Side-chain replacements in a nanobody modelled against a Roadblock/LAMTOR2 domain protein

The target was a Roadblock/LAMTOR2 domain-containing protein from Actinomycetota. The site comprised a helical face, an adjacent patch of strands and the flanking loops. The binder was a 125-residue nanobody with three binding loops, CDR1 to CDR3.

Target sequence: MLCSVMDAQQALADLTEISSQIQAAVIFDAKGKVTGSTLADPARAAGLVETASELLSAAEGLKSGNSELTQLEVATGEGSVFVVRDGATSILATTGSNPTVGLVFYDLKSALRSIKAKPTPARKPAARKKTAAASKKKTAARKPTTRKKPDAP

Starting nanobody: QVQLVESGGGLVQAGGSLRLACIASGRTEDLYISAWFRQAPGKEREFVAAISNSGDITYYGESVKGRFTISRDNAKNTVYLQMNRLKPEDTAVYFCAALDPRYGFGYSEGEKYFWGQGTQVTVSS

Structure prediction before any mutation:
Amino acid sequence: MLCSVMDAQQALADLTEISSQIQAAVIFDAKGKVTGSTLADPARAAGLVETASELLSAAEGLKSGNSELTQLEVATGEGSVFVVRDGATSILATTGSNPTVGLVFYDLKSALRSIKAKPTPARKPAARKKTAAASKKKTAARKPTTRKKPDAP
Amino acid sequence: QVQLVESGGGLVQAGGSLRLACIASGRTEDLYISAWFRQAPGKEREFVAAISNSGDITYYGESVKGRFTISRDNAKNTVYLQMNRLKPEDTAVYFCAALDPRYGFGYSEGEKYFWGQGTQVTVSS
Repeated sequence: MLCSVMDAQQALADLTEISSQIQAAVIFDAKGKVTGSTLADPARAAGLVETASELLSAAEGLKSGNSELTQLEVATGEGSVFVVRDGATSILATTGSNPTVGLVFYDLKSALRSIKAKPTPARKPAARKKTAAASKKKTAARKPTTRKKPDAP
Repeated sequence: QVQLVESGGGLVQAGGSLRLACIASGRTEDLYISAWFRQAPGKEREFVAAISNSGDITYYGESVKGRFTISRDNAKNTVYLQMNRLKPEDTAVYFCAALDPRYGFGYSEGEKYFWGQGTQVTVSS
């Protein structure tokens, strides 16, 4: 219950650190309630979830038999929306145009798995090694960005 | 296009209650998230509460949780904000807003909302 909200925000924080393609991400439960969001505006997060839920429902209505729908991408001229469902928890994300689709899905699935793996602090988990001191990260990353400022139409 | 009209604002003593209403007209057959925001003088607009189109899911800002209740009556195209235990810091212009979820991609936040004109709520000590 309470841990779910905190876990979801942690997963989103980790996700945004590793992914440069994801613009917004929202985690929601089986009833469509937002449990975590990168968006400051709760109404926008809720709106994305309603759209994602409708898309999932429509896609499931098209499948025949008992196959399980667990992921969906909708691409538009302005970007893509990705939805991944894992049991009672789902995540959606938006990207710009031409995302690396496999990587986006991988990152979203990883975020969902981190939420489900969190509930047992009793024993120490397998030690994840230190990446030793990754200490030498100087301020290196000054990749020259081409600053193409997007214009609003 | 949807048009939103707020009502129910006014002057109330601290500890009192008010009920705001937001009536939607125009193209109301589209499904949208309804919300209340408020803005005190000199401050940025603050999220107050939101409700799903079905009415089943609600969200509240931290400063109003437990005191305010959002609800809707879809037969009347009306969204309500019940405000209890009002405090002087609740004084603000309250705006009703509707978000069309179809415009979620790439839009600036200001262009995705339909806004009402606002109704003044003043809470005296």

All structures and outcomes were computed, and no affinity was measured. Residues were numbered sequentially along each chain, not by an antibody scheme. Each round made replacements in the best nanobody so far, called the template, and was judged against it.

Round 1 changed threonine 58 to aspartate in CDR2 and proline 101 to tyrosine in CDR3. The backbone of Thr58 had hydrogen-bonded to target Lys33, while Pro101 had rested on target Gly47 and made a backbone hydrogen bond to Thr51. The variant was predicted to fall far behind the template. It had no reliable binding pose, so neither the added charge nor the bulky ring could be singled out.

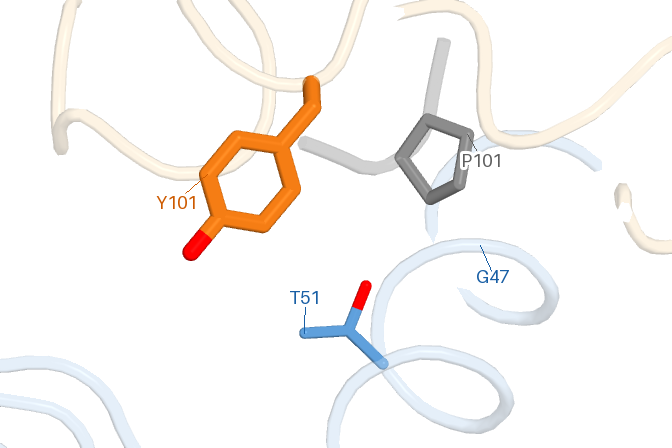
Proline 101 to tyrosine near target Gly47 and Thr51, with the old side chain gray, the new one orange and target residues blue. The close-ups each come from a single predicted structure, whose polar contacts are dashed; the discussion ignores those that don't recur across predictions.

Round 2 changed asparagine 53 to histidine in CDR2 and tyrosine 113 to glutamine in CDR3. Asn53 had bonded through its backbone to target Glu50, and Tyr113 had hydrogen-bonded to target Asp41. The modelled complex appeared far less stable and had no dependable arrangement. The shorter glutamine may have failed to reach Asp41, although the histidine could also have been responsible.

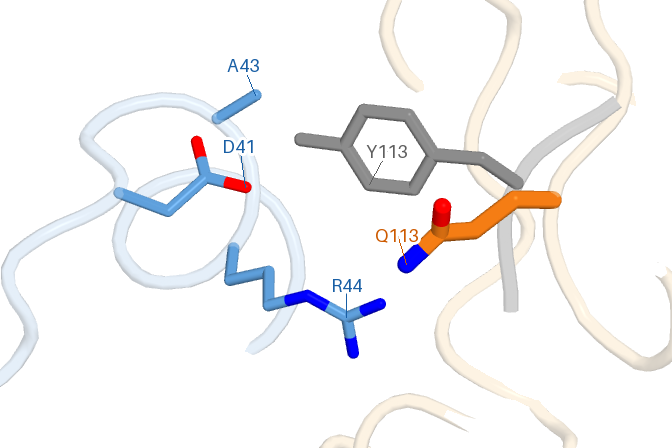
Tyrosine 113 to glutamine near target Asp41, Ala43 and Arg44, with the variant overlaid on the earlier pose.

Round 3 changed tyrosine 107 to phenylalanine in CDR3, where the tyrosine had only grazed target Arg44 and Glu78. The predicted hold on the target tightened. Phe107 packed against target Glu78, Gly79, Ser80, Val81 and Thr94. Binder Gly106 also gained a backbone hydrogen bond to target Arg44, and binder Tyr113 met target Ala43. Removing the hydroxyl, which is costly to bury without a partner, probably let the ring settle against the strands. This variant became the template.

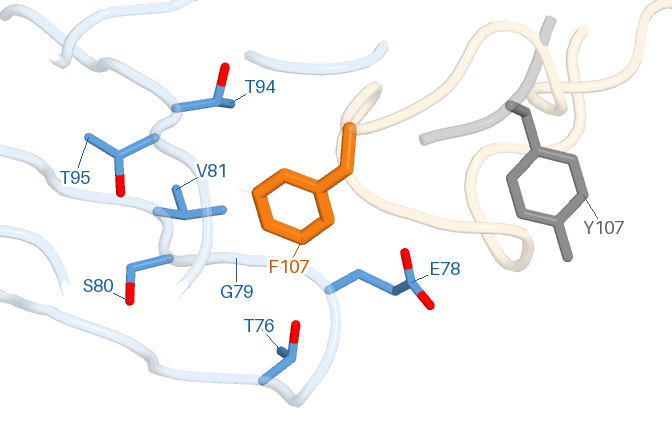
Tyrosine 107 to phenylalanine near target Glu78, Gly79, Ser80, Val81 and Thr94, with the old binder overlaid on the new pose.

Round 4 changed isoleucine 33 to leucine in CDR1, tyrosine 59 to phenylalanine in CDR2 and glycine 106 to lysine in CDR3. Ile33 had covered target Ala43, Ala46, Gly47 and Glu50. Tyr59 had lain against target Lys33, Val34 and Ala46, hydrogen-bonding to the Val34 backbone, and Gly106 had bonded to target Arg44. The replacements left a far weaker predicted binder that could not be placed reliably. Loss of the Tyr59 hydroxyl and a positive charge near Arg44 were both plausible causes.

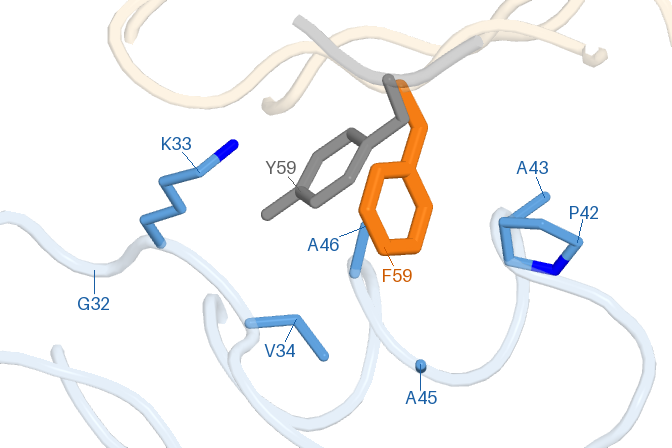
Tyrosine 59 to phenylalanine near target Lys33, Val34 and Ala46.

Round 5 changed tyrosine 32 to threonine in CDR1, with leucine 99 to aspartate and phenylalanine 107 to arginine in CDR3. Tyr32 had brushed target Thr51 and Glu54, Leu99 had brushed target Ala43, Arg44 and Gly47, and Phe107 had occupied the strand patch. The calculation indicated a probable severe impairment, with no credible pose. Two hydrophobic side chains had become charged, which may have made their burial unfavorable.

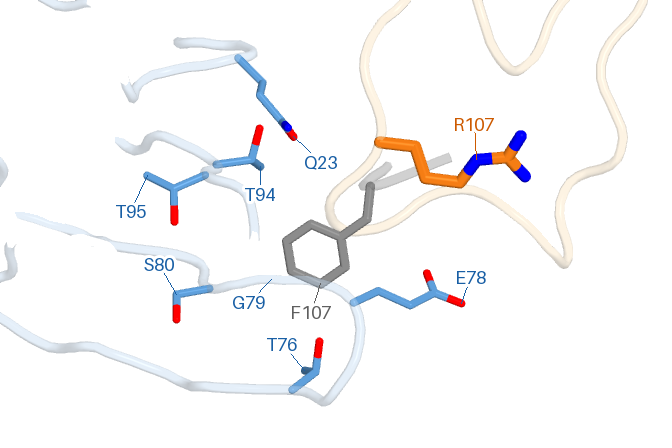
Phenylalanine 107 to arginine near target Glu78, Gly79, Ser80 and Thr94.

Round 6 changed proline 101 to leucine. In this template the proline had no persistent target contact. Predicted affinity held about steady. Leu101 reached target Gly47 and Glu50, but binder Gly106 lost its bond to target Arg44, and the two effects may have cancelled. The proline was kept.

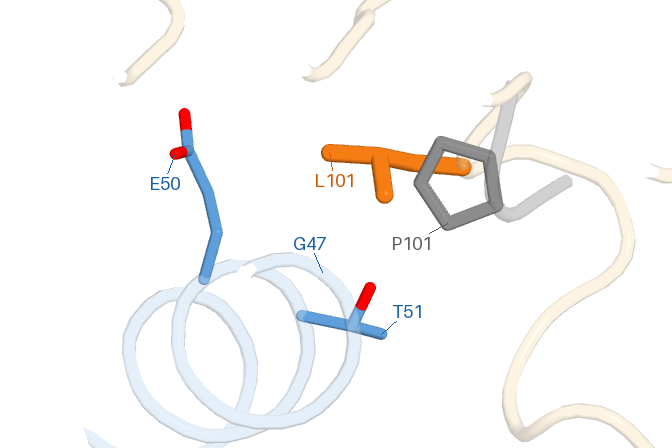
Proline 101 to leucine near target Gly47, Glu50 and Thr51.

Round 7 changed tyrosine 59 to glutamine and, in CDR3, phenylalanine 105 to alanine. Tyr59 had packed and hydrogen-bonded at target Val34, while Phe105 had covered target Leu48, Thr51, Leu55 and Val81. The variant came out far behind the template in the prediction and found no settled pose. Removing both rings probably cost too much packing, though their separate shares were unknown.

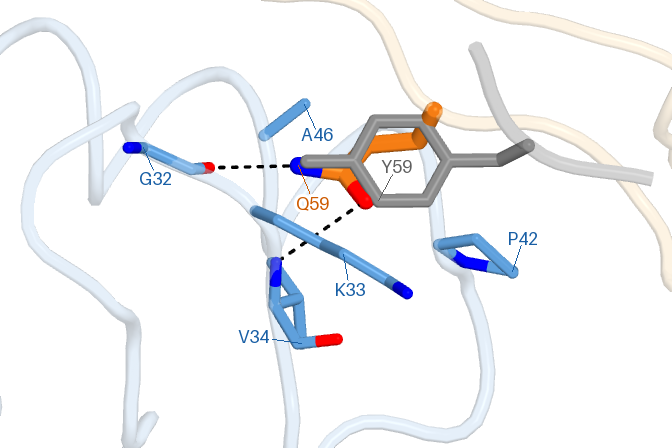
Tyrosine 59 to glutamine near target Lys33, Val34 and Ala46.

Round 8 changed isoleucine 33 to valine and, in CDR2, glycine 55 to arginine. Ile33 had spanned the target helix from Ala43 to Glu50, whereas Gly55 had made no lasting contact. The modelled complex appeared more stable. Val33 touched only target Ala43 and Ala46, while Arg55 formed a salt bridge with target Glu50 and a hydrogen bond to the Lys31 backbone. Binder Ser54 gained a hydrogen bond to Glu50. At target Arg44, binder Lys112 began to pack, while binder Gly106 and Glu111 lost their hydrogen bond and salt bridge. The polar network around Glu50 was a likely benefit, but neither replacement was tested alone. Both entered the template.

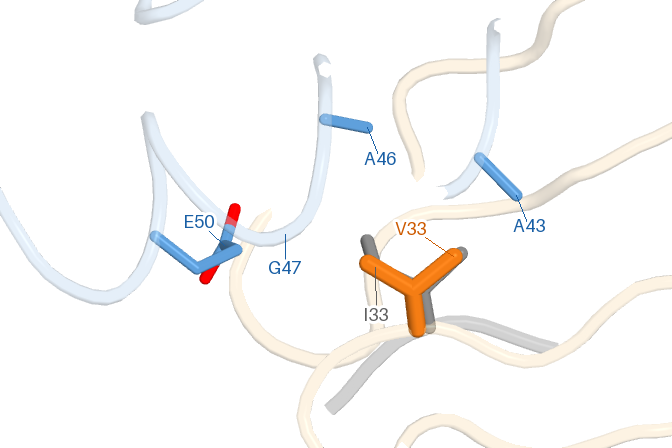
Isoleucine 33 to valine near target Ala43, Ala46, Gly47 and Glu50.

Round 9 changed phenylalanine 107 to leucine and lysine 112 to leucine, both in CDR3. Phe107 had sat on the target strands and Lys112 against target Arg44. The predicted hold was neither tighter nor looser. Leu107 packed on target Thr76, Gly79 and Thr94, Leu112 only skimmed Arg44, and binder Phe105 lost target Leu55. The strand patch seemed to accept a nonpolar side chain without a ring. The template was unchanged.

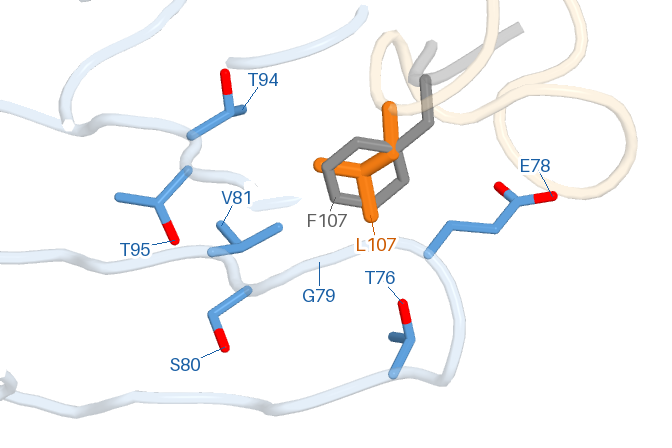
Phenylalanine 107 to leucine near target Thr76, Gly79, Val81 and Thr94.

Round 10 changed valine 33 to isoleucine, tyrosine 59 to tryptophan and leucine 99 to arginine. Val33 had touched target Ala43 and Ala46, Tyr59 had bonded to target Val34, and Leu99 had rested on target Gly47. The result was a much weaker predicted binder with no trustworthy pose. Because earlier templates had accommodated Ile33, the likelier causes were the larger ring at 59 or the arginine against the helix.

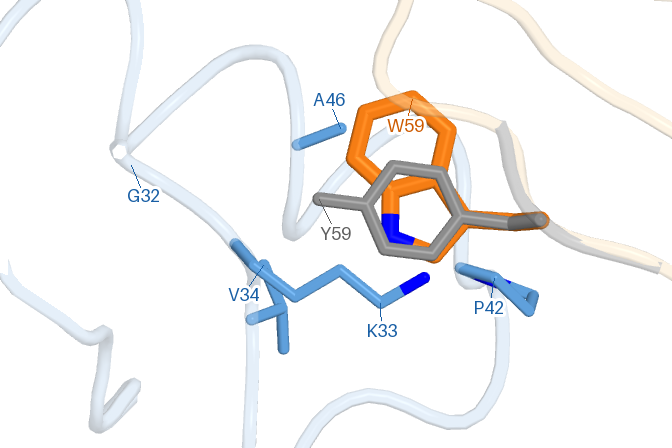
Tyrosine 59 to tryptophan near target Lys33, Val34 and Ala46, with the variant overlaid on the earlier pose.

Round 11 changed tyrosine 32 to histidine. Tyr32 had by then packed on target Glu50, Thr51 and Glu54, with a hydrogen bond to Glu54. The computed effect was probably negligible. His32 packed on Glu50 and Thr51 and hydrogen-bonded to Thr51 and Glu54, while binder Glu111 displaced Lys112 as a partner of target Arg44. One polar ring apparently served as well as the other, and the template stood.

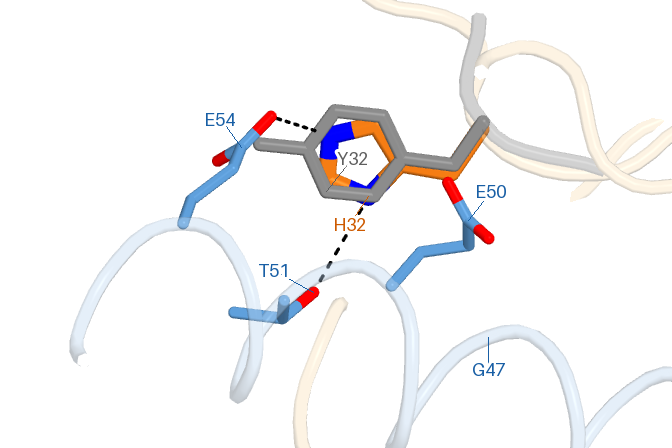
Tyrosine 32 to histidine near target Glu50, Thr51 and Glu54.

Round 12 changed tyrosine 113 to phenylalanine. The tyrosine had hydrogen-bonded to target Asp41 and packed on Ala43 and Arg44. Predicted affinity fell. Phe113 preserved the packing but lost the hydrogen bond, and binder Phe105 slipped off target Leu55. Unlike the hydroxyl at 107, this one had a carboxylate partner, which probably explained its value. Tyr113 was retained.

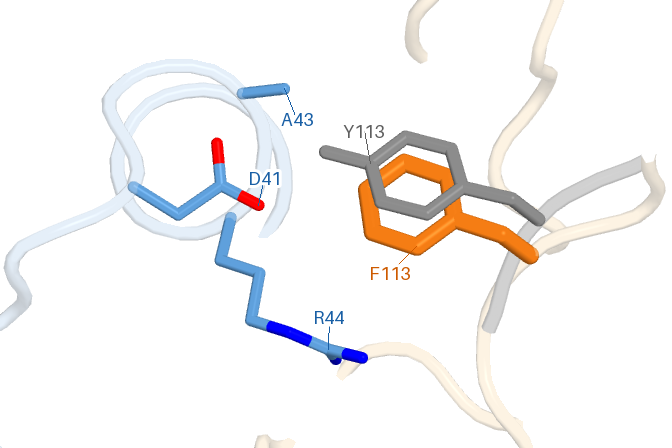
Tyrosine 113 to phenylalanine near target Asp41, Ala43 and Arg44.

Round 13 changed tyrosine 32 to alanine and lysine 112 to asparagine. Tyr32 had engaged target Glu50, Thr51 and Glu54, and Lys112 had leaned on target Arg44. The variant was predicted to be about level with the template. Ala32 touched only Glu50, and Asn112 hardly reached Arg44, suggesting that the lost contacts had contributed little. The variant was not adopted.

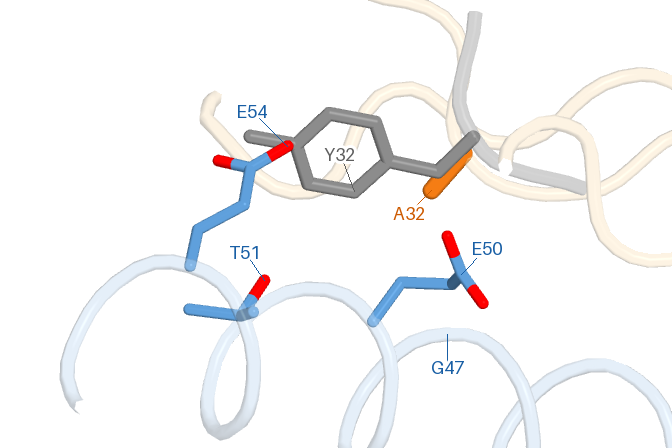
Tyrosine 32 to alanine near target Glu50, Thr51 and Glu54.

Round 14 changed tyrosine 32 to alanine, isoleucine 57 to asparagine in CDR2 and glycine 104 to alanine in CDR3. Tyr32 had lain on the target helix, Ile57 had packed on target Gly32 and Lys33, and Gly104 had grazed target Leu48 and Thr51. The modelled complex appeared more stable. Asn57 hydrogen-bonded to the backbone of target Lys31 and Gly32 while still touching Lys33. Ala104 packed on target Thr51, Ala32 kept target Glu50, and binder Ser54 added a backbone bond to Glu50. An amide suits exposed loop backbone, and the new methyl at 104 may have filled a gap, but neither effect was isolated. All three replacements were carried forward.

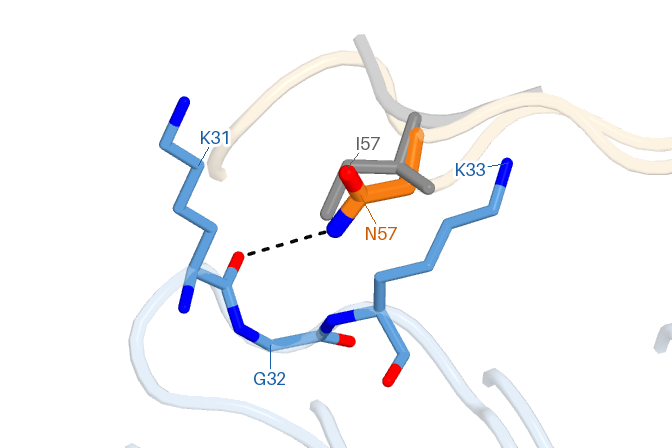
Isoleucine 57 to asparagine near target Lys31, Gly32 and Lys33.

Round 15 changed serine 108 to arginine in CDR3 and lysine 112 to asparagine. These residues had made only marginal contact with target Glu78 and Arg44, respectively. The predicted hold was essentially unchanged. Arg108 packed against Glu78 and formed a salt bridge with it, while Asn112 had no stable contact. The cost of shedding water may have offset the ion pair, and the template remained.

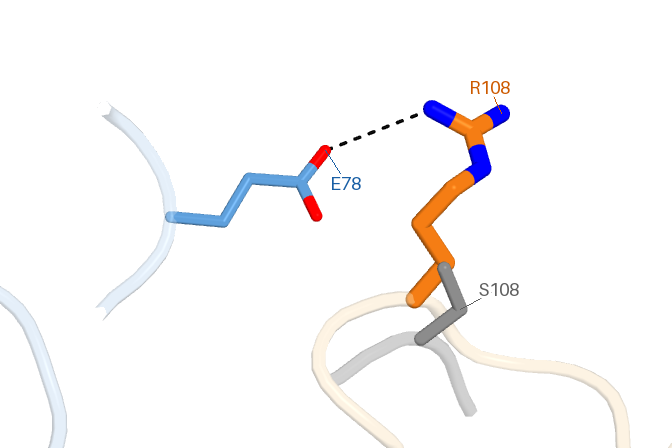
Serine 108 to arginine near target Glu78.

Round 16 changed proline 101 to leucine and phenylalanine 105 to isoleucine. Pro101 had lacked a consistent contact, and Phe105 had covered target Leu48, Thr51, Leu55 and Val81. The replacements left an about equally good predicted binder. Ile105 kept only Thr51 and Val81, but Leu101 packed on target Glu50, Thr51 and Glu54 and made a backbone hydrogen bond to Thr51. Binder Ala104 also reached target Gly47. These gains may have compensated for the lost ring. Neither replacement was kept.

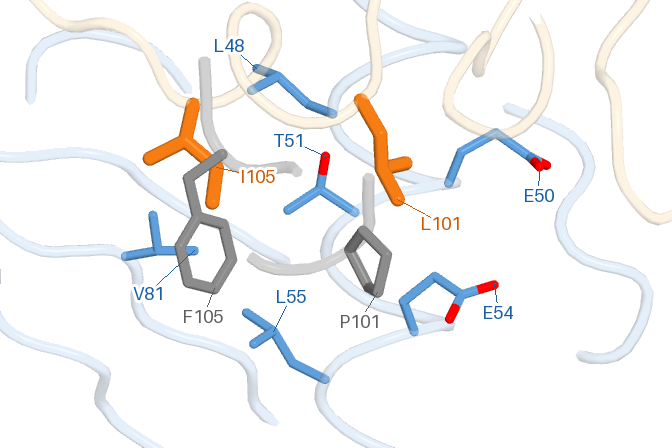
Phenylalanine 105 to isoleucine and proline 101 to leucine near target Leu48, Glu50, Thr51, Glu54, Leu55 and Val81.

The best design was the round 14 template, which differed from the start by Ala32, Val33, Arg55, Asn57, Ala104 and Phe107. It was predicted to bind far better than the starting nanobody, with a confidently modelled interface.

Final nanobody: QVQLVESGGGLVQAGGSLRLACIASGRTEDLAVSAWFRQAPGKEREFVAAISNSRDNTYYGESVKGRFTISRDNAKNTVYLQMNRLKPEDTAVYFCAALDPRYAFGFSEGEKYFWGQGTQVTVSS

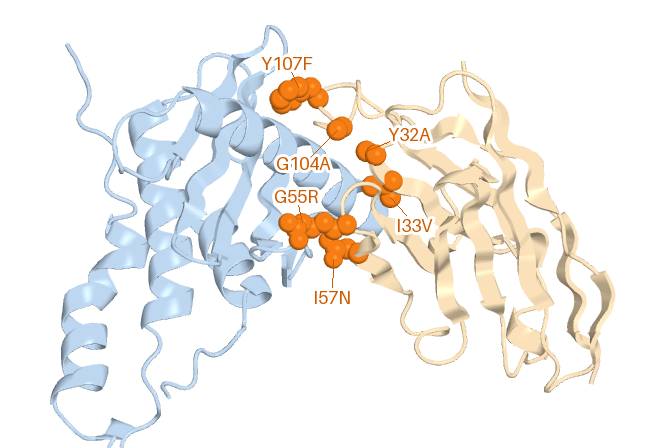
The final complex, with the target pale blue, the binder pale orange and side chains that differ from the start as orange spheres.

Overall, the predictions favored nonpolar CDR3 side chains, with Phe107 on the target strands around Gly79, Val81 and Thr94, and Phe105 on target Leu48, Thr51, Leu55 and Val81. Leucine at 107 and isoleucine at 105 were tolerated in paired replacements. The favored design set compact Val33 and Ala104 against the target helix and used polar CDR2 residues, with Ser54 bonding to target Glu50 and Asn57, Thr58 and Tyr59 to the loop from Lys31 to Val34. Arg55 also lay there, although its salt bridge did not persist in the final model. Position 113 favored a tyrosine hydroxyl for target Asp41, whereas binder positions 32, 108 and 112 were permissive.

The predictions argued against a hydroxyl at binder position 107 and against removing the one at 113. They also disfavored replacing Tyr59, placing charge at 99, 106 or 107, and shrinking 105 to alanine, though these warnings came only from combined replacements.